# A nanobody against a Paenibacillus DUF2642 domain-containing protein

Target sequence: MTLLRFLLNEPLRRRIRLLQAELELLASRVEHLEHALDAASFPDSATRQQIEASIGLSIIIETTGSVIHGTLIAVHPDALEMVDESGRQVIVPAARITTIKL

Starting nanobody, numbered sequentially along the chain: EVQLVESGGGLVQPGGSLRLSCAASGVDFRTYSSGWFRQAPGKGREFVATHVVINGEGRTNYADSVKGRFTISRDNAGNSVYLQMNSLRAEDTAVYYCLFWDPRRPRAGPRSLYWGQGTQVTVSS

Co-folded model of the target and the binder:
Amino acid sequence: MTLLRFLLNEPLRRRIRLLQAELELLASRVEHLEHALDAASFPDSATRQQIEASIGLSIIIETTGSVIHGTLIAVHPDALEMVDESGRQVIVPAARITTIKL
Amino acid sequence: EVQLVESGGGLVQPGGSLRLSCAASGVDFRTYSSGWFRQAPGKGREFVATHVVINGEGRTNYADSVKGRFTISRDNAGNSVYLQMNSLRAEDTAVYYCLFWDPRRPRAGPRSLYWGQGTQVTVSS
């Protein structure tokens, strides 16, 4: 690379560095937000562990408007995932859950 | 690309035995959980047995109605799951489905759930 090519590319390299810095800042911000959301999605780690021990078992989830019967298949930071009596995947947001019967 | 094929169903007398197989292909299922579900005519699909894999450790669960009679197992390669059904009763008559799923996703979202097509089990004298 000649000195002239280096100088002619200076505005572009500066823009790339700025975009990279913004990307790193946004990535860090997303990571912090995701960590805070994980900490707030279910009450505590002991309760999460109890629910996780029931993966593969029958479960009843009561929400503000319905009662869902099925099999618990996964525990997510912000939701429970289950298979209902029709064989359908159902994702129940944690914010909507009033009662979990294991 | 991903295929689950159940086999081993059929007609059997009460007290008899059957062994169901579910062969999975198209992706490496060694870290997936698996299970057997059944659906009798006019009824909902119900849990029969599951083999849950979390952090490399497996555990088995059974519906109360089949405990002591049915055994779920998995081959060493992890791509096939089996259900040994002993002491069969008329109430076990149903279409049996295998299921593979990954319970370890860190966030809620679309998930790879793979159902087989079903195999008929009929227990009749």

Every structure and every change in binding here is computed, and none has been measured.

## The CDR3 loop and its neighbours

Does I54L+S112H make binding tighter, looser or the same?

Prediction: tighter, and this variant becomes the reference against which we compare the next. In CDR3, S112 has no steady partner, whereas histidine reaches far enough to hydrogen-bond with target E81. In CDR2, both isoleucine and leucine at 54 only graze the target. Binder P103 and L113 lose packing on target A74 and Q89, respectively. The new bond may explain the gain, but the mutations are not tested separately.

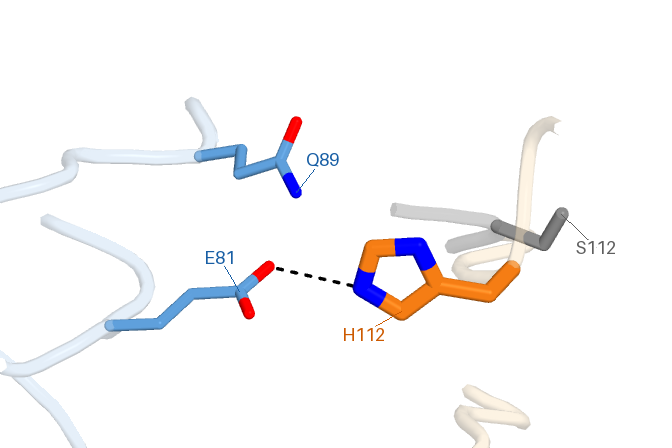
S112H near target E81 and Q89, with the old side chain gray, the new one orange and target residues blue. Dashes in these pictures mark polar contacts in a single prediction; the description keeps to bonds found in a majority of the models.

Would you call R107Y+L113P a gain, a loss or neutral?

Prediction: a loss. Tyrosine keeps arginine's packing on target H76, A79 and I91, but trades the salt bridge with D78 for a hydrogen bond. Proline at 113 extends leucine's contact with target I73 to V83 and Q89, and binder H112 gains a backbone hydrogen bond to Q89. Proline may strain the loop, though either mutation could be responsible.

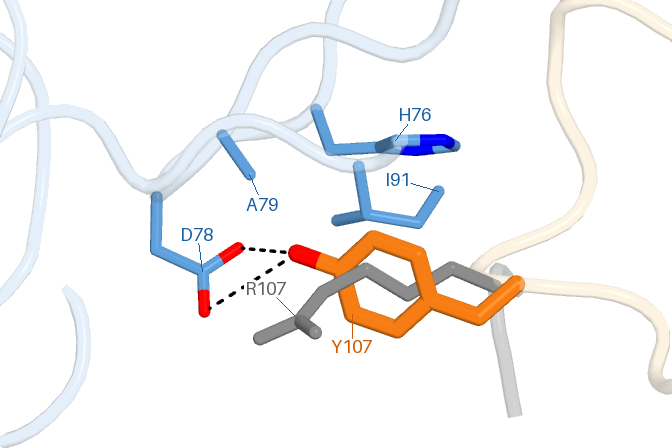
R107Y beside target H76, D78, A79 and I91.

Can anyone tell me whether W101H improves affinity?

Prediction: no, it drops sharply, and the nanobody can no longer be placed reliably on the target. In the reference, W101 lies against target I73 and hydrogen-bonds to its backbone. Histidine is smaller and more polar, so it probably cannot supply both the nonpolar surface and a donor in the same spot.

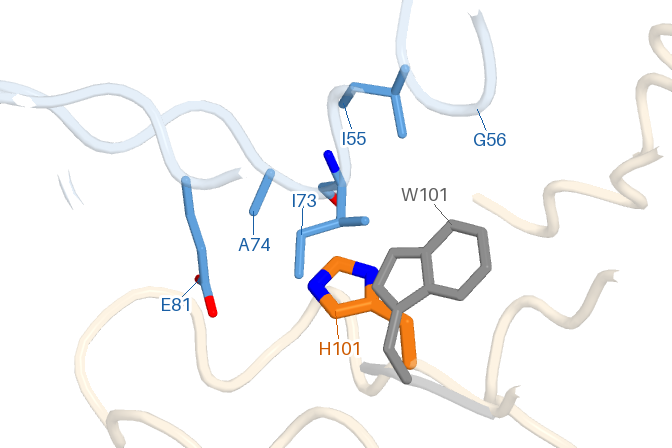
W101H laid onto the earlier pose, near target I55, G56, I73, A74 and E81.

What is your verdict on P106I?

Prediction: detrimental. Proline only brushes target H76, while isoleucine settles against it. That added contact does not explain a loss; perhaps the proline ring helps hold CDR3 in shape.

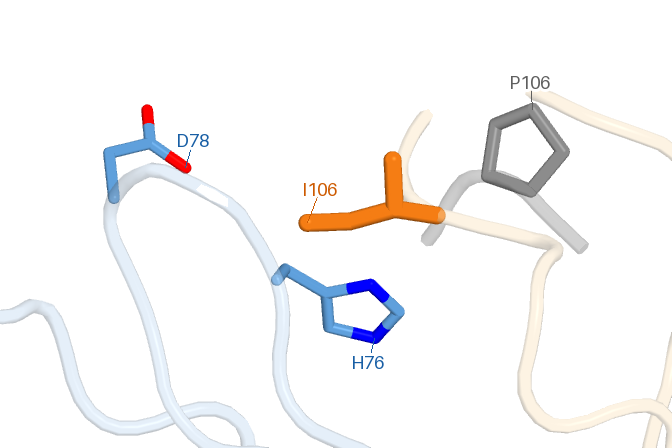
P106I near target H76 and D78.

Should we worry about what L113F does to binding?

Prediction: yes, binding worsens. Leucine rests on target I73, and phenylalanine reaches V83 and Q89 as well. Touching more of the target need not mean fitting it better, and the rigid ring may suit this surface less well than leucine does.

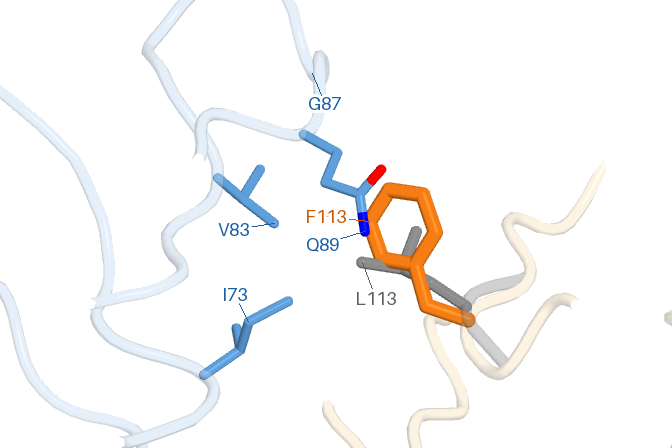
L113F among target I73, V83, G87 and Q89.

## CDR2 at target I55 and G56

With T50S+V52A, is binding tighter, looser or unchanged?

Prediction: much looser, with no dependable binding mode. Binder T50 sits against target G56 and hydrogen-bonds to its backbone, while binder V52 leans on target I55. Serine keeps a hydroxyl, but both mutations remove carbon, which plausibly leaves this patch underfilled.

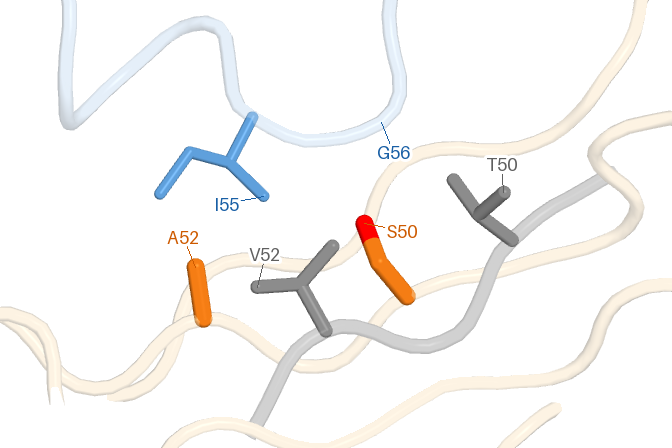
T50S+V52A beside target I55 and G56.

How would you label T50V+P103A: gain, loss or neutral?

Prediction: a large loss, leaving the pose uncertain. Valine has threonine's shape without the hydroxyl that bonds to target G56. In CDR3, P103 only skims target I73 and A74, but alanine may loosen the loop. We cannot divide the blame.

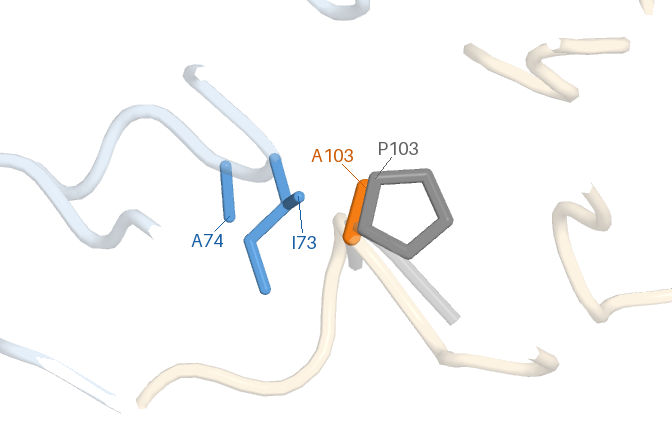
P103A near target I73 and A74.

Who can say whether V52M raises affinity?

Prediction: no, it falls steeply, and no convincing complex forms. Methionine is also hydrophobic, but longer and more flexible. The contact with target I55 seems to need valine's compact, branched shape.

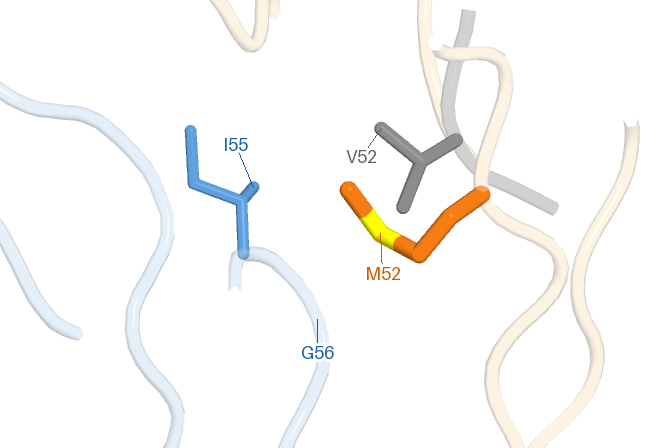
V52M next to target I55 and G56.

## CDR3 along target I73 to I91

Your verdict on R107P?

Prediction: beneficial, and it becomes the reference. Proline gives up arginine's salt bridge with target D78 and its contact with A79, yet still packs on H76 and I91. Binder P103 regains target A74, and L113 regains target Q89. The salt bridge appears dispensable, and proline may settle the loop more favorably.

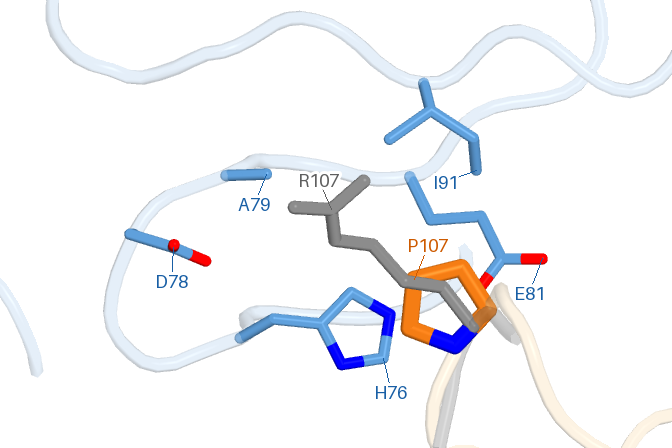
R107P among target H76, D78, A79, E81 and I91.

Is R59Y+L113Y any cause for concern?

Prediction: yes, binding worsens greatly and the placement becomes unreliable. In CDR2, R59 packs on target A53 and hydrogen-bonds to the backbone of E52, A53 and I55, a network that tyrosine's lone hydroxyl is unlikely to reproduce. The other tyrosine brings a bulky ring where L113 meets target I73 and Q89. Either could do the damage.

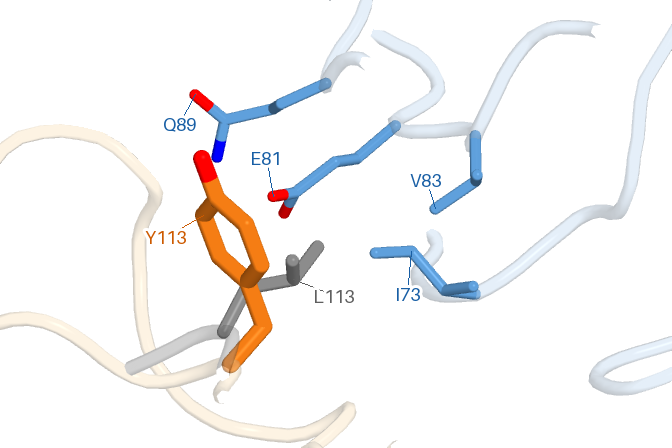
L113Y near target I73, E81, V83 and Q89.

Does P103W+L113V tighten binding, loosen it or leave it alone?

Prediction: it loosens it greatly, with no trustworthy pose. Tryptophan may crowd the spot where P103 rests on target A74, while the shorter valine may fall short of target I73 and Q89. These effects cannot be separated here.

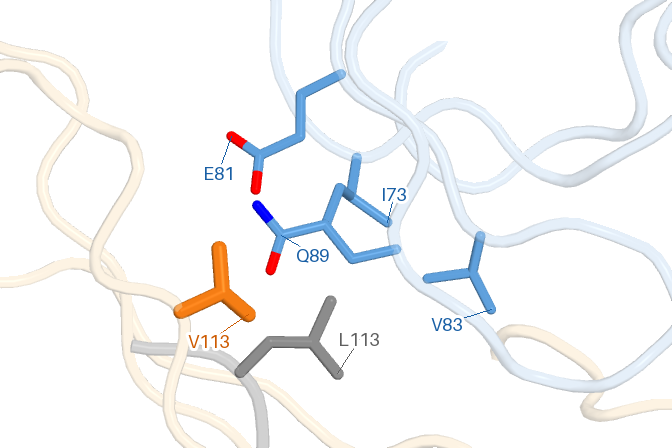
L113V near target I73, E81, V83 and Q89.

## The loops around target E52 and H76

Gain, loss or neutral: where does L54W+R59S belong?

Prediction: a loss. Leucine at 54 now packs on target E52, and tryptophan spreads further, onto I55, A74 and V75. Serine, however, loses all of R59's steady contacts, and binder L113 leaves target I73. The extra packing probably cannot replace arginine's bonds to the target backbone.

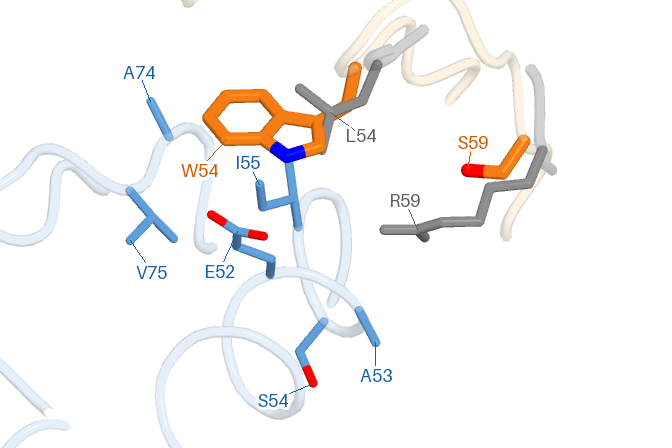
L54W+R59S beside target E52, A53, S54, I55, A74 and V75.

Would you say that N55R improves affinity?

Prediction: no, it holds about steady, so the reference stays. Asparagine has no lasting contact. Arginine forms a salt bridge with target E52 but also approaches the positive target R48, so attraction and repulsion may cancel.

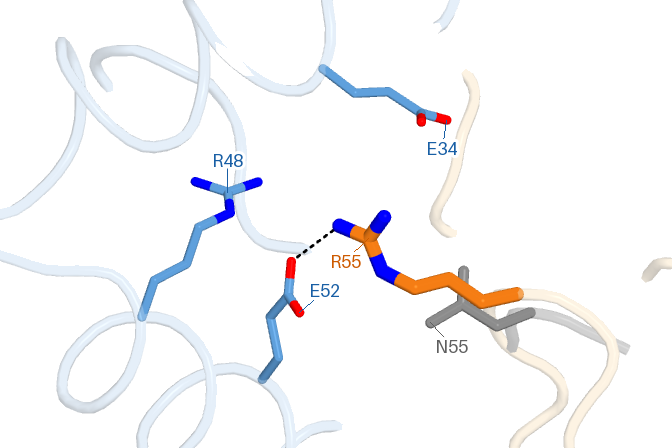
N55R near target E34, R48 and E52.

And the verdict on N55R+R104E+P107Y?

Prediction: beneficial, and all three mutations enter the reference. Binder R55 again pairs with target E52, while position 104 has no steady contact before or after. Tyrosine at 107 keeps proline's packing on target H76 and I91, adds D78 and A79, and hydrogen-bonds to D78. Binder L113 also gains target V83. N55R alone is neutral, which points toward the other mutations or the combination, without singling one out.

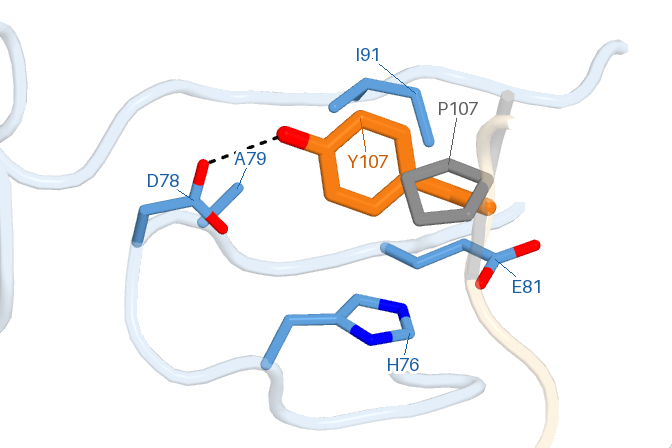
P107Y among target H76, D78, A79, E81 and I91.

Need we worry about R55K?

Prediction: no, binding is about the same, and we keep arginine. Lysine preserves the salt bridge with target E52, so either long, positive side chain seems to serve.

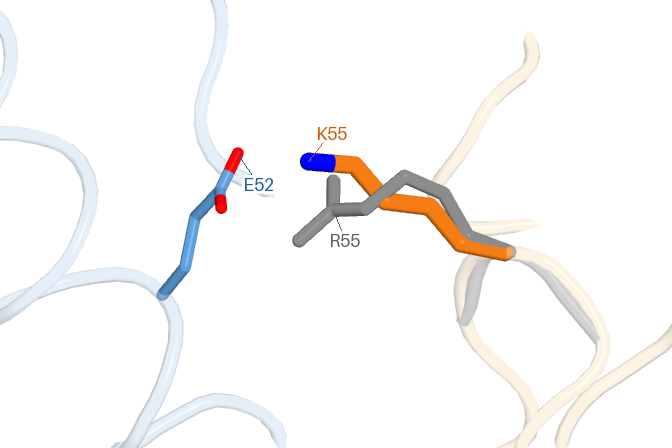
R55K beside target E52.

Tighter, looser or the same with T50Y?

Prediction: far looser, and the complex is no longer well defined. Threonine fits close against target G56, where the lack of a side chain leaves the backbone accessible. Tyrosine's hydroxyl sits at the end of a large ring, probably too far out to make the same bond.

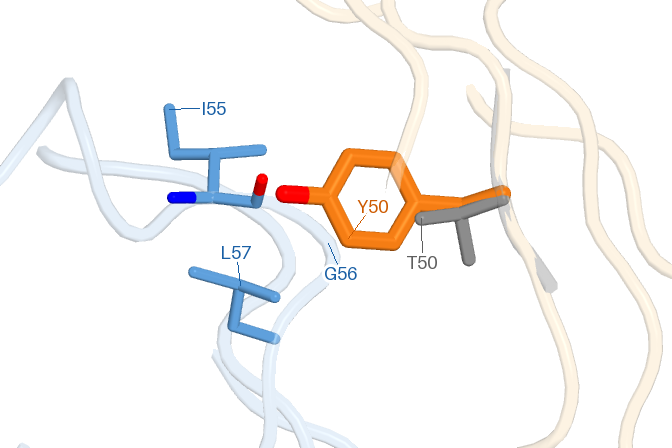
T50Y laid onto the earlier pose, near target I55, G56 and L57.

Is T50V+R55H+P103F a gain, a loss or neutral?

Prediction: a large loss, with no reliable arrangement to inspect. Valine removes the hydroxyl that bonds to target G56, mostly uncharged histidine is a poor salt-bridge partner for target E52, and phenylalanine adds bulk at target A74. Every variant that replaces T50 fares badly, though the other mutations may contribute here.

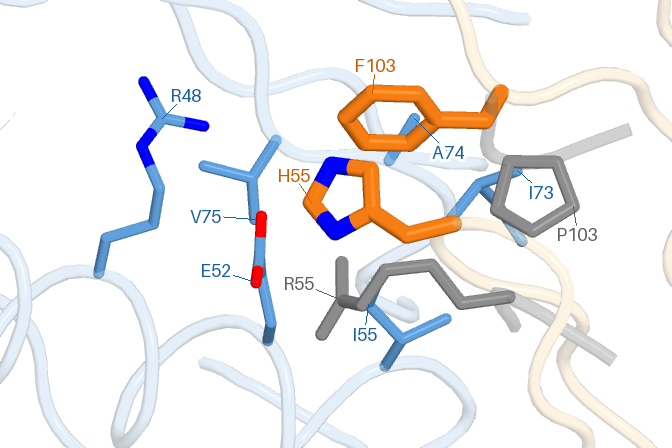
P103F and R55H near target R48, E52, I55, I73, A74 and V75.

Can you tell me whether L54I+R55G+H112S improves affinity?

Prediction: no, it drops. Position 54 shifts its packing from target E52 to I55, glycine loses the E52 salt bridge, and serine only grazes target E81 and Q89, without histidine's hydrogen bond. Binder P103 and Y107 also lose packing on target A74 and D78, respectively. The result agrees with the earlier gain from I54L+S112H, but again isolates neither mutation.

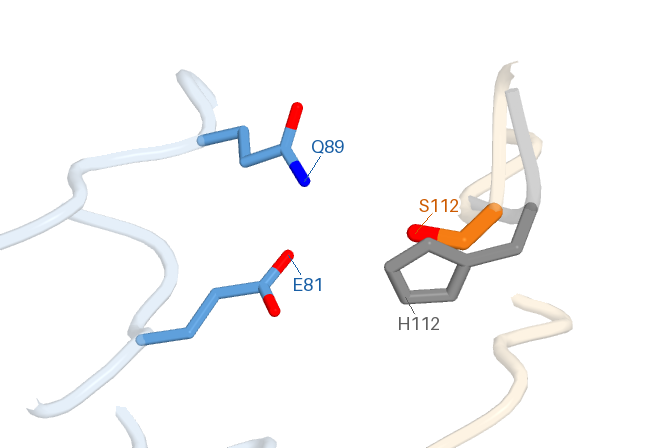
H112S near target E81 and Q89.

What verdict would you give Y107L?

Prediction: neutral, so tyrosine stays. Leucine keeps the packing on target H76 and I91 but loses A79 and D78, hydrogen bond included, and binder P103 slips off target A74. Covering H76 and I91 appears to matter more than bonding to D78.

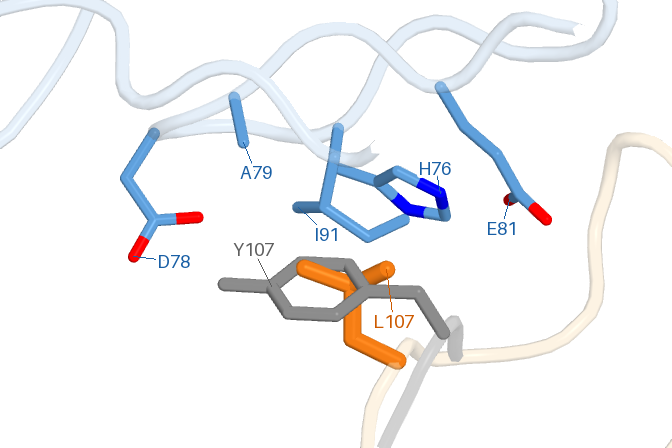
Y107L among target H76, D78, A79, E81 and I91.

## What the target asks of a binder

The best design carries I54L+N55R+R104E+R107Y+S112H. It is predicted to bind far better than the starting nanobody, with a confidently modelled interface.

Final sequence: EVQLVESGGGLVQPGGSLRLSCAASGVDFRTYSSGWFRQAPGKGREFVATHVVLRGEGRTNYADSVKGRFTISRDNAGNSVYLQMNSLRAEDTAVYYCLFWDPERPYAGPRHLYWGQGTQVTVSS

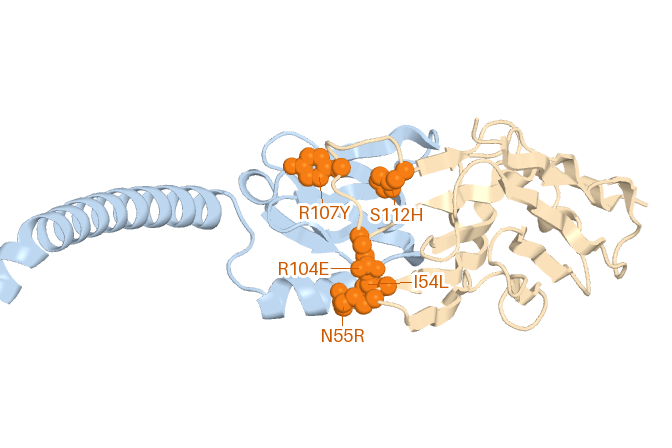
The final complex, with the target pale blue, the binder pale orange and side chains that differ from the start as orange spheres.

The predictions favor a close fit to the target's backbone and the nonpolar side chains around it. In CDR2, that means a small hydroxyl-bearing T50 at target G56, a compact V52 at target I55, and a long hydrogen-bond donor, R59, reaching the backbone of target E52, A53 and I55. In CDR3, it means W101 on target I73 and the aliphatic L113 across target I73, V83 and Q89. The prolines at 103 and 106 are worth keeping, although only 106 is tested alone. Binder L54 on target E52 and H112 bonded to target E81 are favored together.

The framework contributes too, though no variant probes it. Binder F37 packs on target T71 and V83, F47 and N61 on target L57, and W115 on target V83 and G87. Binder R45 and W115 bond to the backbone of target E85 and G87, respectively.

There is more freedom at binder 107, where proline, tyrosine and leucine all cover target H76 and I91, and at binder 55, where arginine and lysine both pair with target E52. The predictions argue against shrinking W101, enlarging T50 or V52, putting an aromatic ring at 113, or trading backbone hydrogen bonds for extra bulk.